Researcher: What is the target, and where does the binder sit on it?

Modeller: It is a calponin-homology domain of fimbrin, an actin-bundling protein, from Schizosaccharomyces pombe. The binder is a nanobody, modelled against a patch of helices and loops where several arginines lie among prolines and small hydrophobic residues. All structures and binding effects here are computed from predicted complexes, not measured.

Researcher: The target sequence is: TLSDSDMVAWANSMAAKGGKGSQIRSFRDPSISTGVFVLDVLHGIKSEYVDYNLVTDGSTEELAIQNARLAISIARKLGAVIFILPEDIVAVRPRLVLHFIGSLMAV

The starting nanobody is: EVQLVESGGGLVQPGGSLTLSCAASGFTFSDETMAWYRQAPGKKRELVAYIYTDGSPHYMKSVKGRFTISRDNAKNSVYLQMNSLRAEDTAVYYCAAYLDDPNGRYWGQGTLVTVSS

Structure prediction before any mutation:
């Protein structure tokens, strides 16, 4: 059974794979709120699906929601089973974020 | 009940300094990452800085080099030292906590900082 820390390590390794460098310490890490980290994970899985011209810095909640919507759209395109809303990513709801990462691992 | 109470806001001239404080209760403060957000009039709320449990800080680009986030786990408090203040820093500043529960992120009531000559 994978632990939370194993899943964090996987997510971080995927984000690093594409050279983007964002990292989290847990599924309640405030950096998740911008939506950039989850896009970096997706980029590590399939780089051609993430167009960084569409990625905002997530500095406001509106810009962060744009990133989160994009991330969910890409995850669906990859075939992930999605039970999370963009608002849940931005609010950093840890169990939902963990589930989202788990669904990406299953792709 | 989670409570976050900000204080230290006020009126300050451009180039001035101000220290904000946030007193936390209702959770194990030393286990949780804390953050500051701000909301300028007519704008959406934005992340300013956050600080991990070990004191490691992170800053958004707009404030890096001017603001310093710190924490005192013995006092259950997080602080934001704001230097070289500019008019665009005028906002209500909110303390936030990121907990491992269904709600995730919790907010304080905010403290107003006005930077004006």
């Amino acid at each position: 059974t994978l632990s939370d820390s194993d899943m964090v390590a996987w997510a971080n390794s995927m984000a690093a794979k594409g050279g983007k460098g964002s990292q989290i310490r847990s599924f309640r890490d405030p950096s998740i709120s911008t939506g950039v980290f989850v896009l970096d994970v997706l980029h590590g899985i399939k780089s051609e699906y993430v167009d960084y011209n569409l990625v905002t810095d997530g500095s406001t909640e509106e810009l962060a929601i744009q990133n989160a919507r994009l991330a969910i759209s890409i995850a669906r395109k990859l075939g992930a089973v999605i039970f999370i809303l963009p608002e849940d990513i931005v609010a950093v709801r840890p169990r939902l974020v963990l589930h989202f990462i788990g669904s990406l691992m299953a792709v | 009940e989670v409570q976050l109470v900000e204080s230290g806001g006020g009126l300050v001239q451009p180039g001035g300094s101000l220290t904000l404080s946030c007193a936390a209760s209702g959770f194990t403060f030393s286990d949780e990452t804390m953050a500051w957000y701000r909301q300028a009039p007519g704008k959406k709320r934005e992340l300013v800085a956050y600080i991990y449990t070990d004191g490691s800080p992170h800053y958004m680009k707009s404030v890096k080099g001017r603001f310093t986030i710190s924490r005192d786990n013995a006092k259950n408090s997080v602080y934001l030292q704001m230097n070289s203040l500019r008019a665009e820093d005028t906002a209500v500043y909110y303390c936030a906590a990121y907990l491992d529960d269904p709600n995730g992120r919790y907010w304080g009531q905010g403290t107003l900082v006005t930077v004006s000559s």

Numbering runs sequentially along each chain, without an antibody scheme. In the binder's CDR2, Tyr52 lies against target Arg25 and Asp29 and hydrogen-bonds to the aspartate. What does Tyr52Gln do?

Modeller: The mutant scores far below the start, which remains the working design. No reliable binding pose emerges. Glutamine can still form hydrogen bonds, but it probably cannot replace the broad, rigid ring that rests against both target residues.

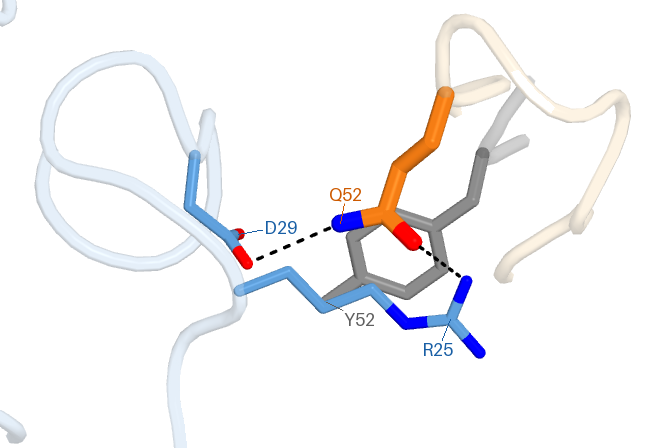
Tyr52Gln beside target Arg25 and Asp29, with the old side chain gray, the new one orange and target residues blue. Here and below, any dashes link polar atoms that lie close in one sampled model; some don't hold up in repeat predictions, and the text doesn't count them.

Researcher: Tyr98 in CDR3 contacts target Pro30 and Val92. How does Tyr98Phe fare?

Modeller: The modelled interface improves, and this becomes the working design. Phe98 keeps both contacts and adds target Arg28. Only the hydroxyl is removed, so a wholly nonpolar ring seems better suited to the proline and valine.

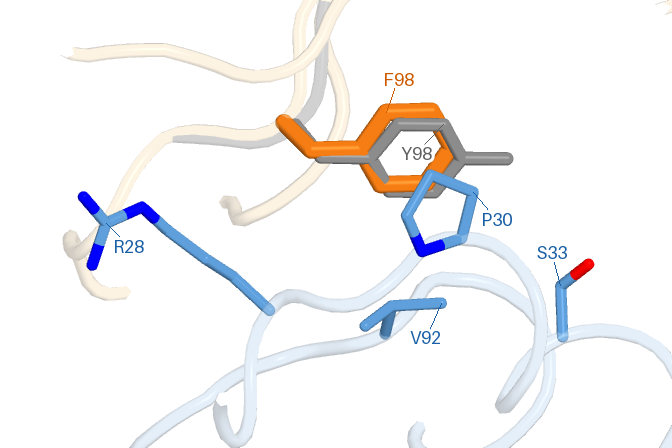
Tyr98Phe with target Arg28, Pro30, Ser33 and Val92.

Researcher: Gly104 in CDR3 just brushes the target from Ala91 to Pro94. What about Gly104His?

Modeller: It is predicted to impair binding severely, and the nanobody cannot be placed with confidence. There may be too little room for a ring, or the loop may need glycine's backbone freedom.

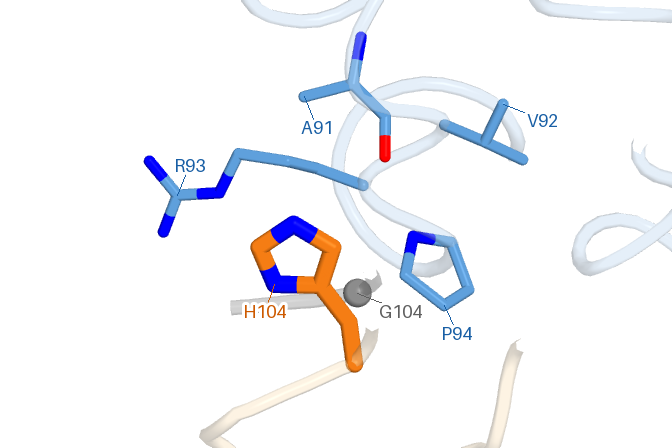
Gly104His with target Ala91, Val92, Arg93 and Pro94.

Researcher: Asp54 in CDR2 forms a salt bridge with target Arg25. What happens with Asp54Leu?

Modeller: This is expected to be a much weaker binder, and its pose is uncertain. Leucine has a similar branched shape but no charge, so the lost pairing with the arginine is the likely cost.

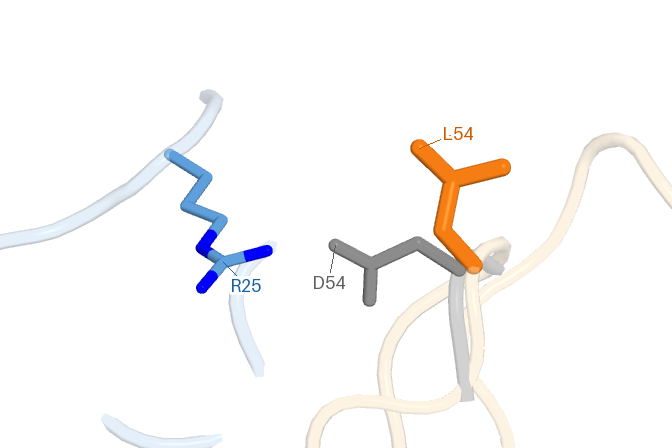
Asp54Leu with target Arg25.

Researcher: Asp100 in CDR3 rests against target Arg28 and makes a salt bridge to it. And Asp100Tyr?

Modeller: It scores below the working design. Tyr100 hydrogen-bonds to target Asp4 and touches target Arg28, Pro94 and Arg95, but the salt bridge is gone. Between two arginines, added contact apparently does not repay the loss of negative charge.

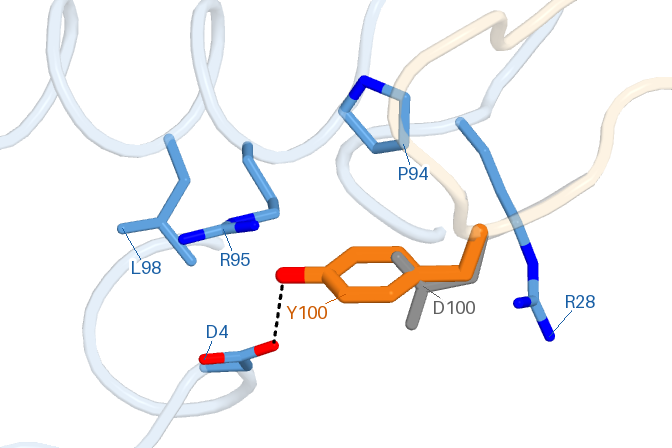
Asp100Tyr with target Asp4, Arg28, Pro94, Arg95 and Leu98.

Researcher: Leu99 in CDR3 only grazes target Arg28 and Pro94. How does Leu99Glu compare?

Modeller: The modelled interface deteriorates sharply, leaving no dependable pose. Such light contacts do not explain that. The leucine may support the shape of CDR3 in a way a charged side chain cannot, even with an arginine nearby.

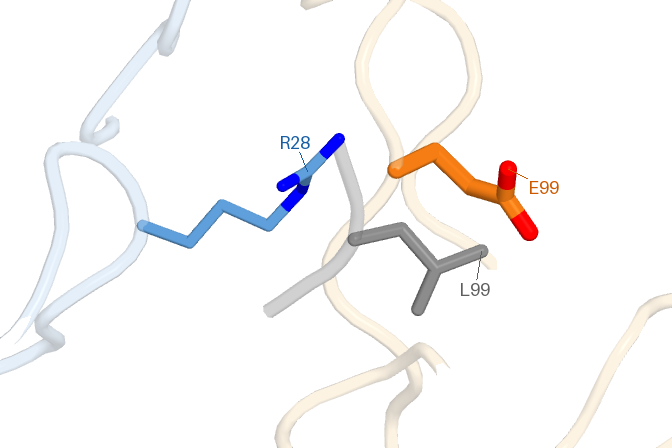
Leu99Glu with target Arg28.

Researcher: Binder Tyr52 has its ring against target Arg25 and Asp29. What does Tyr52Arg give?

Modeller: It is expected to hurt greatly. Arg52 makes a salt bridge with target Asp29, and binder Arg105 gains a hydrogen bond to target Ser33. However, the new positive charge lies against target Arg25. Repulsion probably adds to the loss of the ring, which glutamine also lacks.

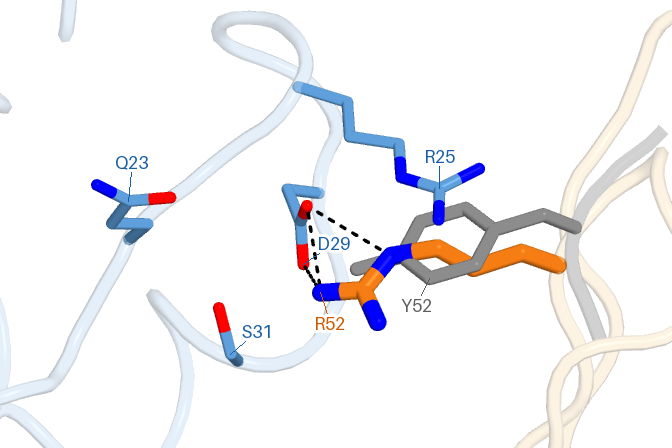
Tyr52Arg with target Gln23, Arg25, Asp29 and Ser31.

Researcher: Asn103 in CDR3 makes slight contact with target Ala91 and Arg93. What is the prediction for Asn103Pro?

Modeller: The mutant scores far below the working design, with no trustworthy placement. Proline restricts the backbone and removes its amide hydrogen, which could distort this stretch of the loop.

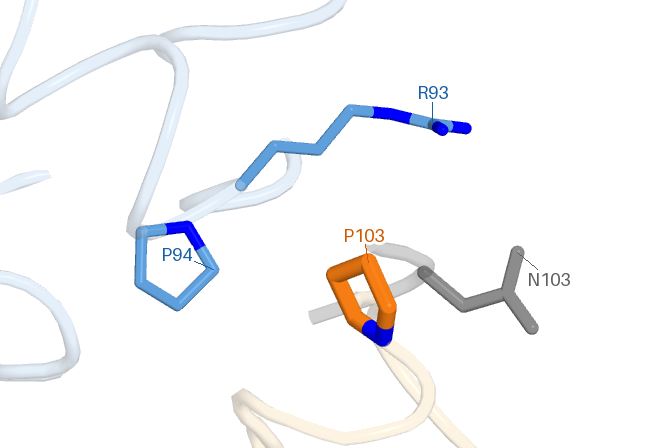
Asn103Pro laid onto the earlier design's pose, with target Arg93 and Pro94.

Researcher: Pro102 in CDR3 hydrogen-bonds through its backbone to target Arg93. What about Pro102Asp?

Modeller: It is predicted to improve binding and joins Phe98 in the working design. Asp102 keeps the backbone bond and adds a salt bridge with target Arg95. Binder Asp100 gains a backbone hydrogen bond to that arginine, though it loses its salt bridge with target Arg28 and approaches the like charge of target Asp4. Binder Lys44 also meets target Glu61. Closer engagement of target Arg95 plausibly outweighs the costs.

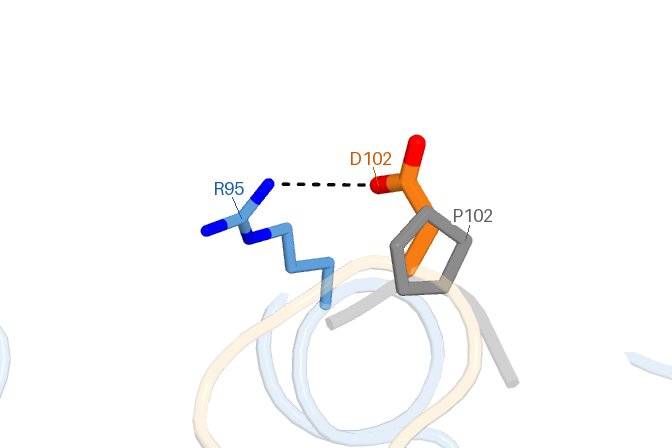
Pro102Asp with target Arg95.

Researcher: Its neighbour Asp101 lightly touches target Pro94 and Arg95. How does Asp101Glu do?

Modeller: The modelled interface deteriorates greatly. Glu101 forms a salt bridge with target Arg28 and lies against target Arg95, with a hydrogen bond between their backbones. Meanwhile, binder Asp100 loses its contact with the first arginine and its backbone bond to the second. The longer side chain may gain its contacts by unsettling the loop.

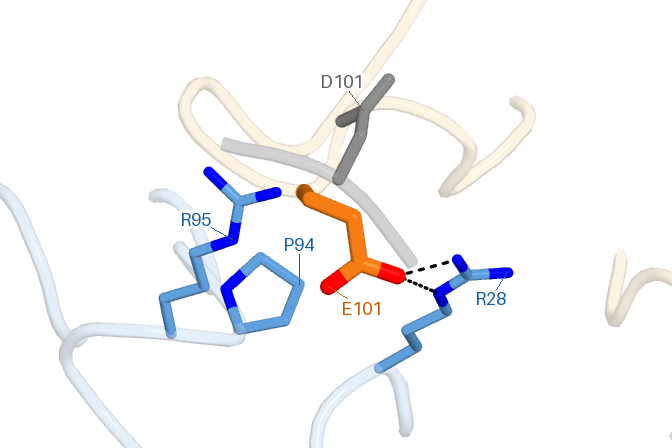
Asp101Glu with target Arg28, Pro94 and Arg95.

Researcher: Binder Phe98 now contacts target Arg28, Pro30 and Val92, with a backbone hydrogen bond to the arginine. What follows from Phe98Leu?

Modeller: A far weaker binder is expected, and no convincing pose appears. Hydrophobicity alone seems insufficient here, as leucine probably lacks the reach and flat face to span the proline and valine.

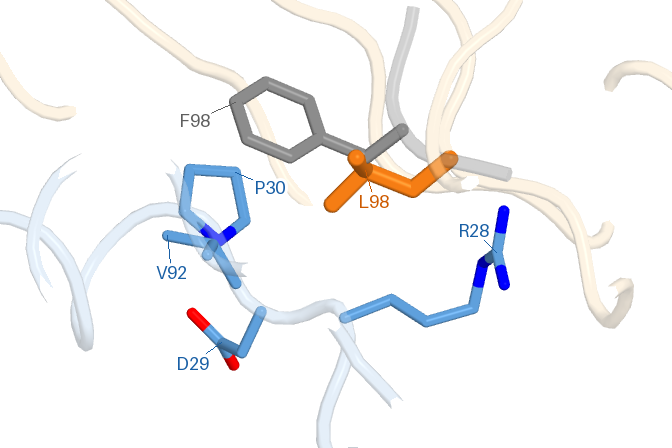
Phe98Leu with target Arg28, Asp29, Pro30 and Val92.

Researcher: In the working design, Gly104 skims target Val92 and Pro94. What does Gly104Trp do?

Modeller: It scores far below that design. The tryptophan presses against target Val92, Arg93 and Pro94, and new contacts appear elsewhere, including binder Leu47 with target Pro30. But binder Asp100 loses its salt bridge and backbone bond to target Arg95. Fitting in the bulk seems to shift the binder at the expense of those polar interactions.

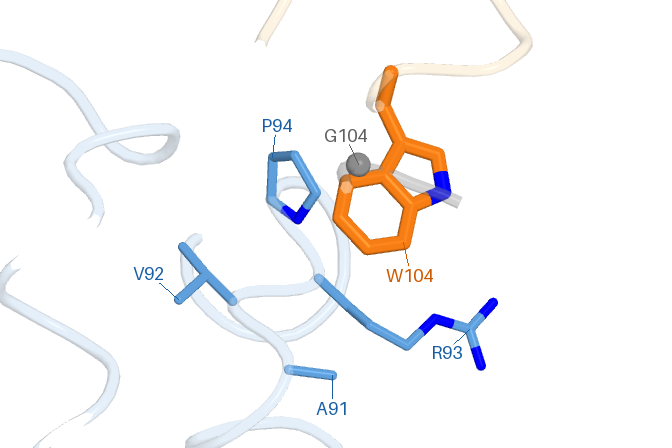
Gly104Trp with target Ala91, Val92, Arg93 and Pro94.

Researcher: Tyr50 in CDR2 sits against target Pro30 and Ser31. And Tyr50Met?

Modeller: The substitution is predicted to impair binding heavily, and the complex has no reliable arrangement. Aromatic rings often stack well on proline, and flexible methionine is probably a poor replacement for that surface.

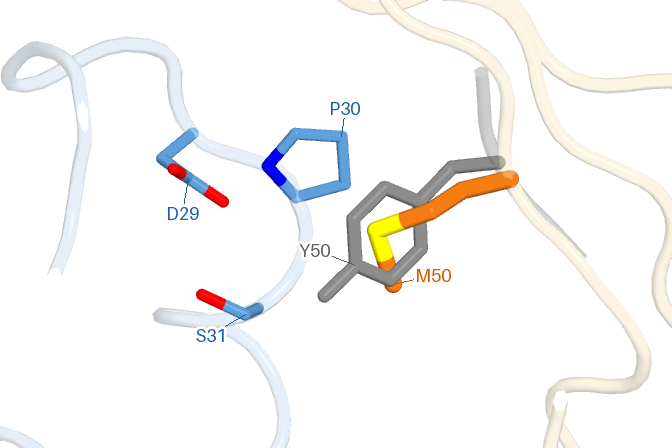
Tyr50Met with target Asp29, Pro30 and Ser31.

Researcher: Binder Asp101 has only its marginal contacts with target Pro94 and Arg95. How does Asp101Gln fare?

Modeller: It is expected to hurt badly. Gln101 just reaches target Pro94, while binder Asp100 regains its salt bridge with target Arg28 but loses its backbone bond to target Arg95. Glutamate costs that same bond, suggesting that the loop needs aspartate's short side chain and that charge alone is not enough.

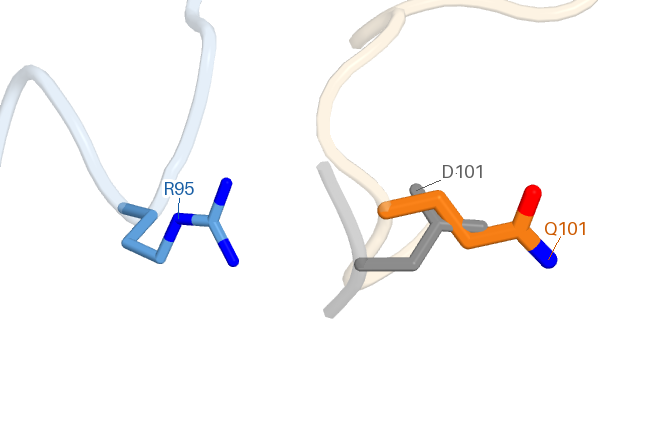
Asp101Gln with target Arg95.

Researcher: What about Gly104Met, where the binder's glycine grazes target Val92 and Pro94?

Modeller: The mutant scores far below the working design and cannot be positioned reliably. A flexible chain thus joins the two rings in faring poorly, which supports a need for glycine's small size or backbone freedom.

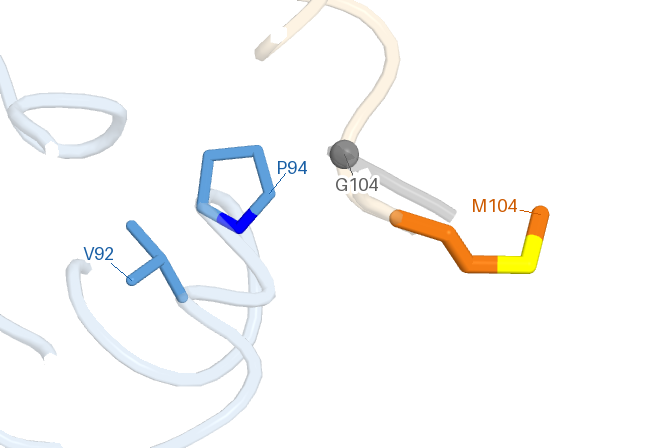
Gly104Met laid onto the earlier design's pose, with target Val92 and Pro94.

Researcher: Binder Leu99 still brushes target Arg28 and Pro94. What does Leu99Glu do with Asp102 present?

Modeller: Again it is expected to be a much weaker binder, with an unresolved pose. The same result in both backgrounds fits a structural role for the leucine.

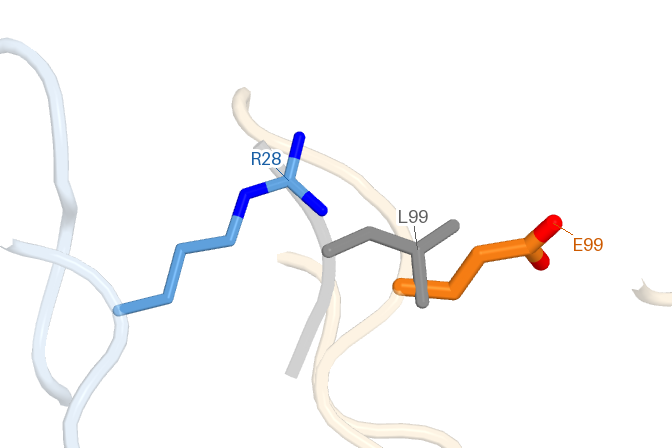
Leu99Glu with target Arg28.

Researcher: And Tyr50Thr, at the binder ring that covers target Pro30 and Ser31?

Modeller: The modelled interface deteriorates severely, and no pose is well supported. Threonine offers a hydroxyl but is much shorter. Taken with methionine, it points to the ring as the feature that matters.

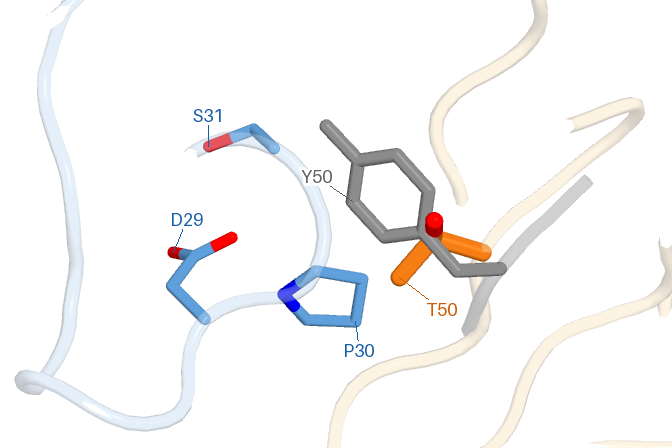
Tyr50Thr with target Asp29, Pro30 and Ser31.

Researcher: Thr33 in CDR1 also touches target Pro30. What happens with Thr33Ser?

Modeller: It scores above the working design and is carried forward. The serine keeps the proline contact. In the framework, binder Arg45 and Leu47 gain backbone-to-backbone hydrogen bonds with target Glu61 and Ser59 respectively, and binder Glu46 meets target Thr60. Binder Lys44 leaves target Glu61, binder Phe98 loses its backbone bond to target Arg28, and binder Asp100 moves clear of target Asp4. Removing a methyl group may let the nanobody settle more favorably.

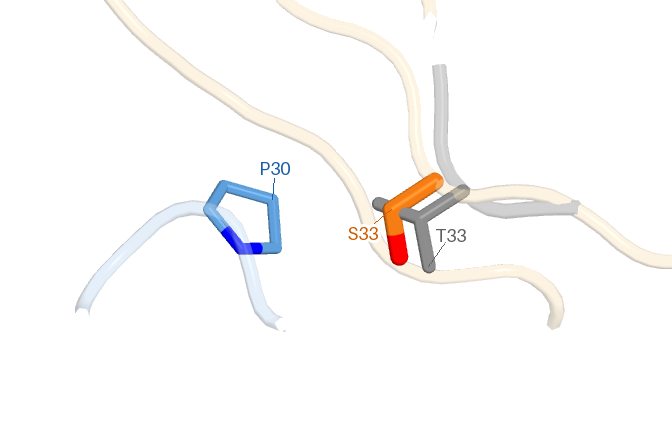
Thr33Ser with target Pro30.

Researcher: Glu32 in CDR1 makes a salt bridge with target Arg28. How does Glu32Thr compare?

Modeller: It scores about level with the working design, which keeps Glu32. Thr32 scarcely reaches the arginine, but binder Phe98 recovers its backbone bond to it, while binder Asp102 loses a hydrogen bond to the backbone of target Arg95. The salt bridge may contribute little, or these changes may cancel.

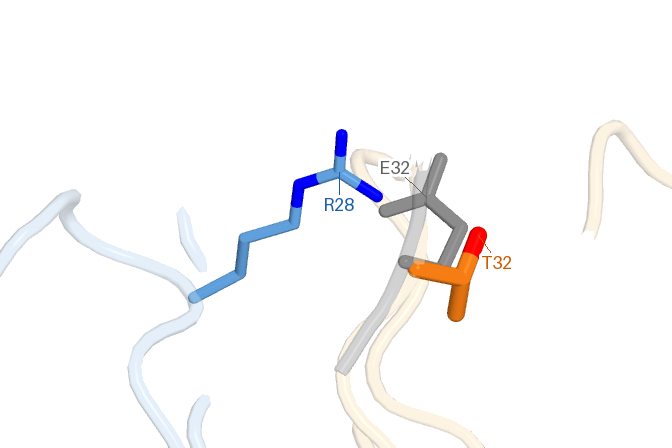
Glu32Thr with target Arg28.

Researcher: Which design ranks highest overall?

Modeller: The one carrying Thr33Ser, Tyr98Phe and Pro102Asp. It scores far above the start, and its interface is predicted with confidence. Its sequence is: EVQLVESGGGLVQPGGSLTLSCAASGFTFSDESMAWYRQAPGKKRELVAYIYTDGSPHYMKSVKGRFTISRDNAKNSVYLQMNSLRAEDTAVYYCAAFLDDDNGRYWGQGTLVTVSS

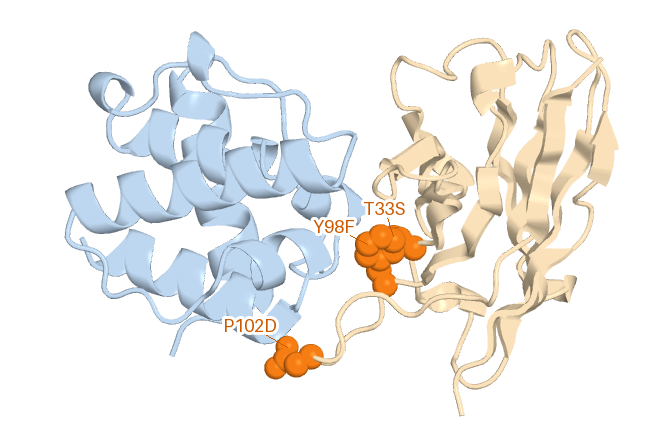
The whole final complex, with the target pale blue, the binder pale orange and side chains that differ from the start as orange spheres.

Researcher: What does this target want from a binder?

Modeller: The predictions favor aromatic rings around target Pro30 and its neighbours: binder Tyr50 against the proline, Phe98 spanning it and target Val92, and Tyr52 against target Arg25 and Asp29. Beside them, a small serine is preferred at binder position 33, and it comes with framework backbone bonds to target Ser59 and Glu61.

They also favor aspartates facing the target's arginines, with binder Asp54 at Arg25, Asp100 at Arg28 and Asp102 at Arg95. Binder Glu32 appears less important. Within CDR3, they favor keeping Leu99, Asp101, Asn103 and Gly104, which hardly touch the target but probably shape the loop.

The changes to avoid, by these predictions, are removing the rings, putting positive charge beside target Arg25, and replacing binder Asp54 or Asp100 with uncharged bulk. In CDR3, the same goes for glutamate at 99, a longer side chain at 101, proline at 103 and a large residue at 104, even where the substitution makes new contacts of its own.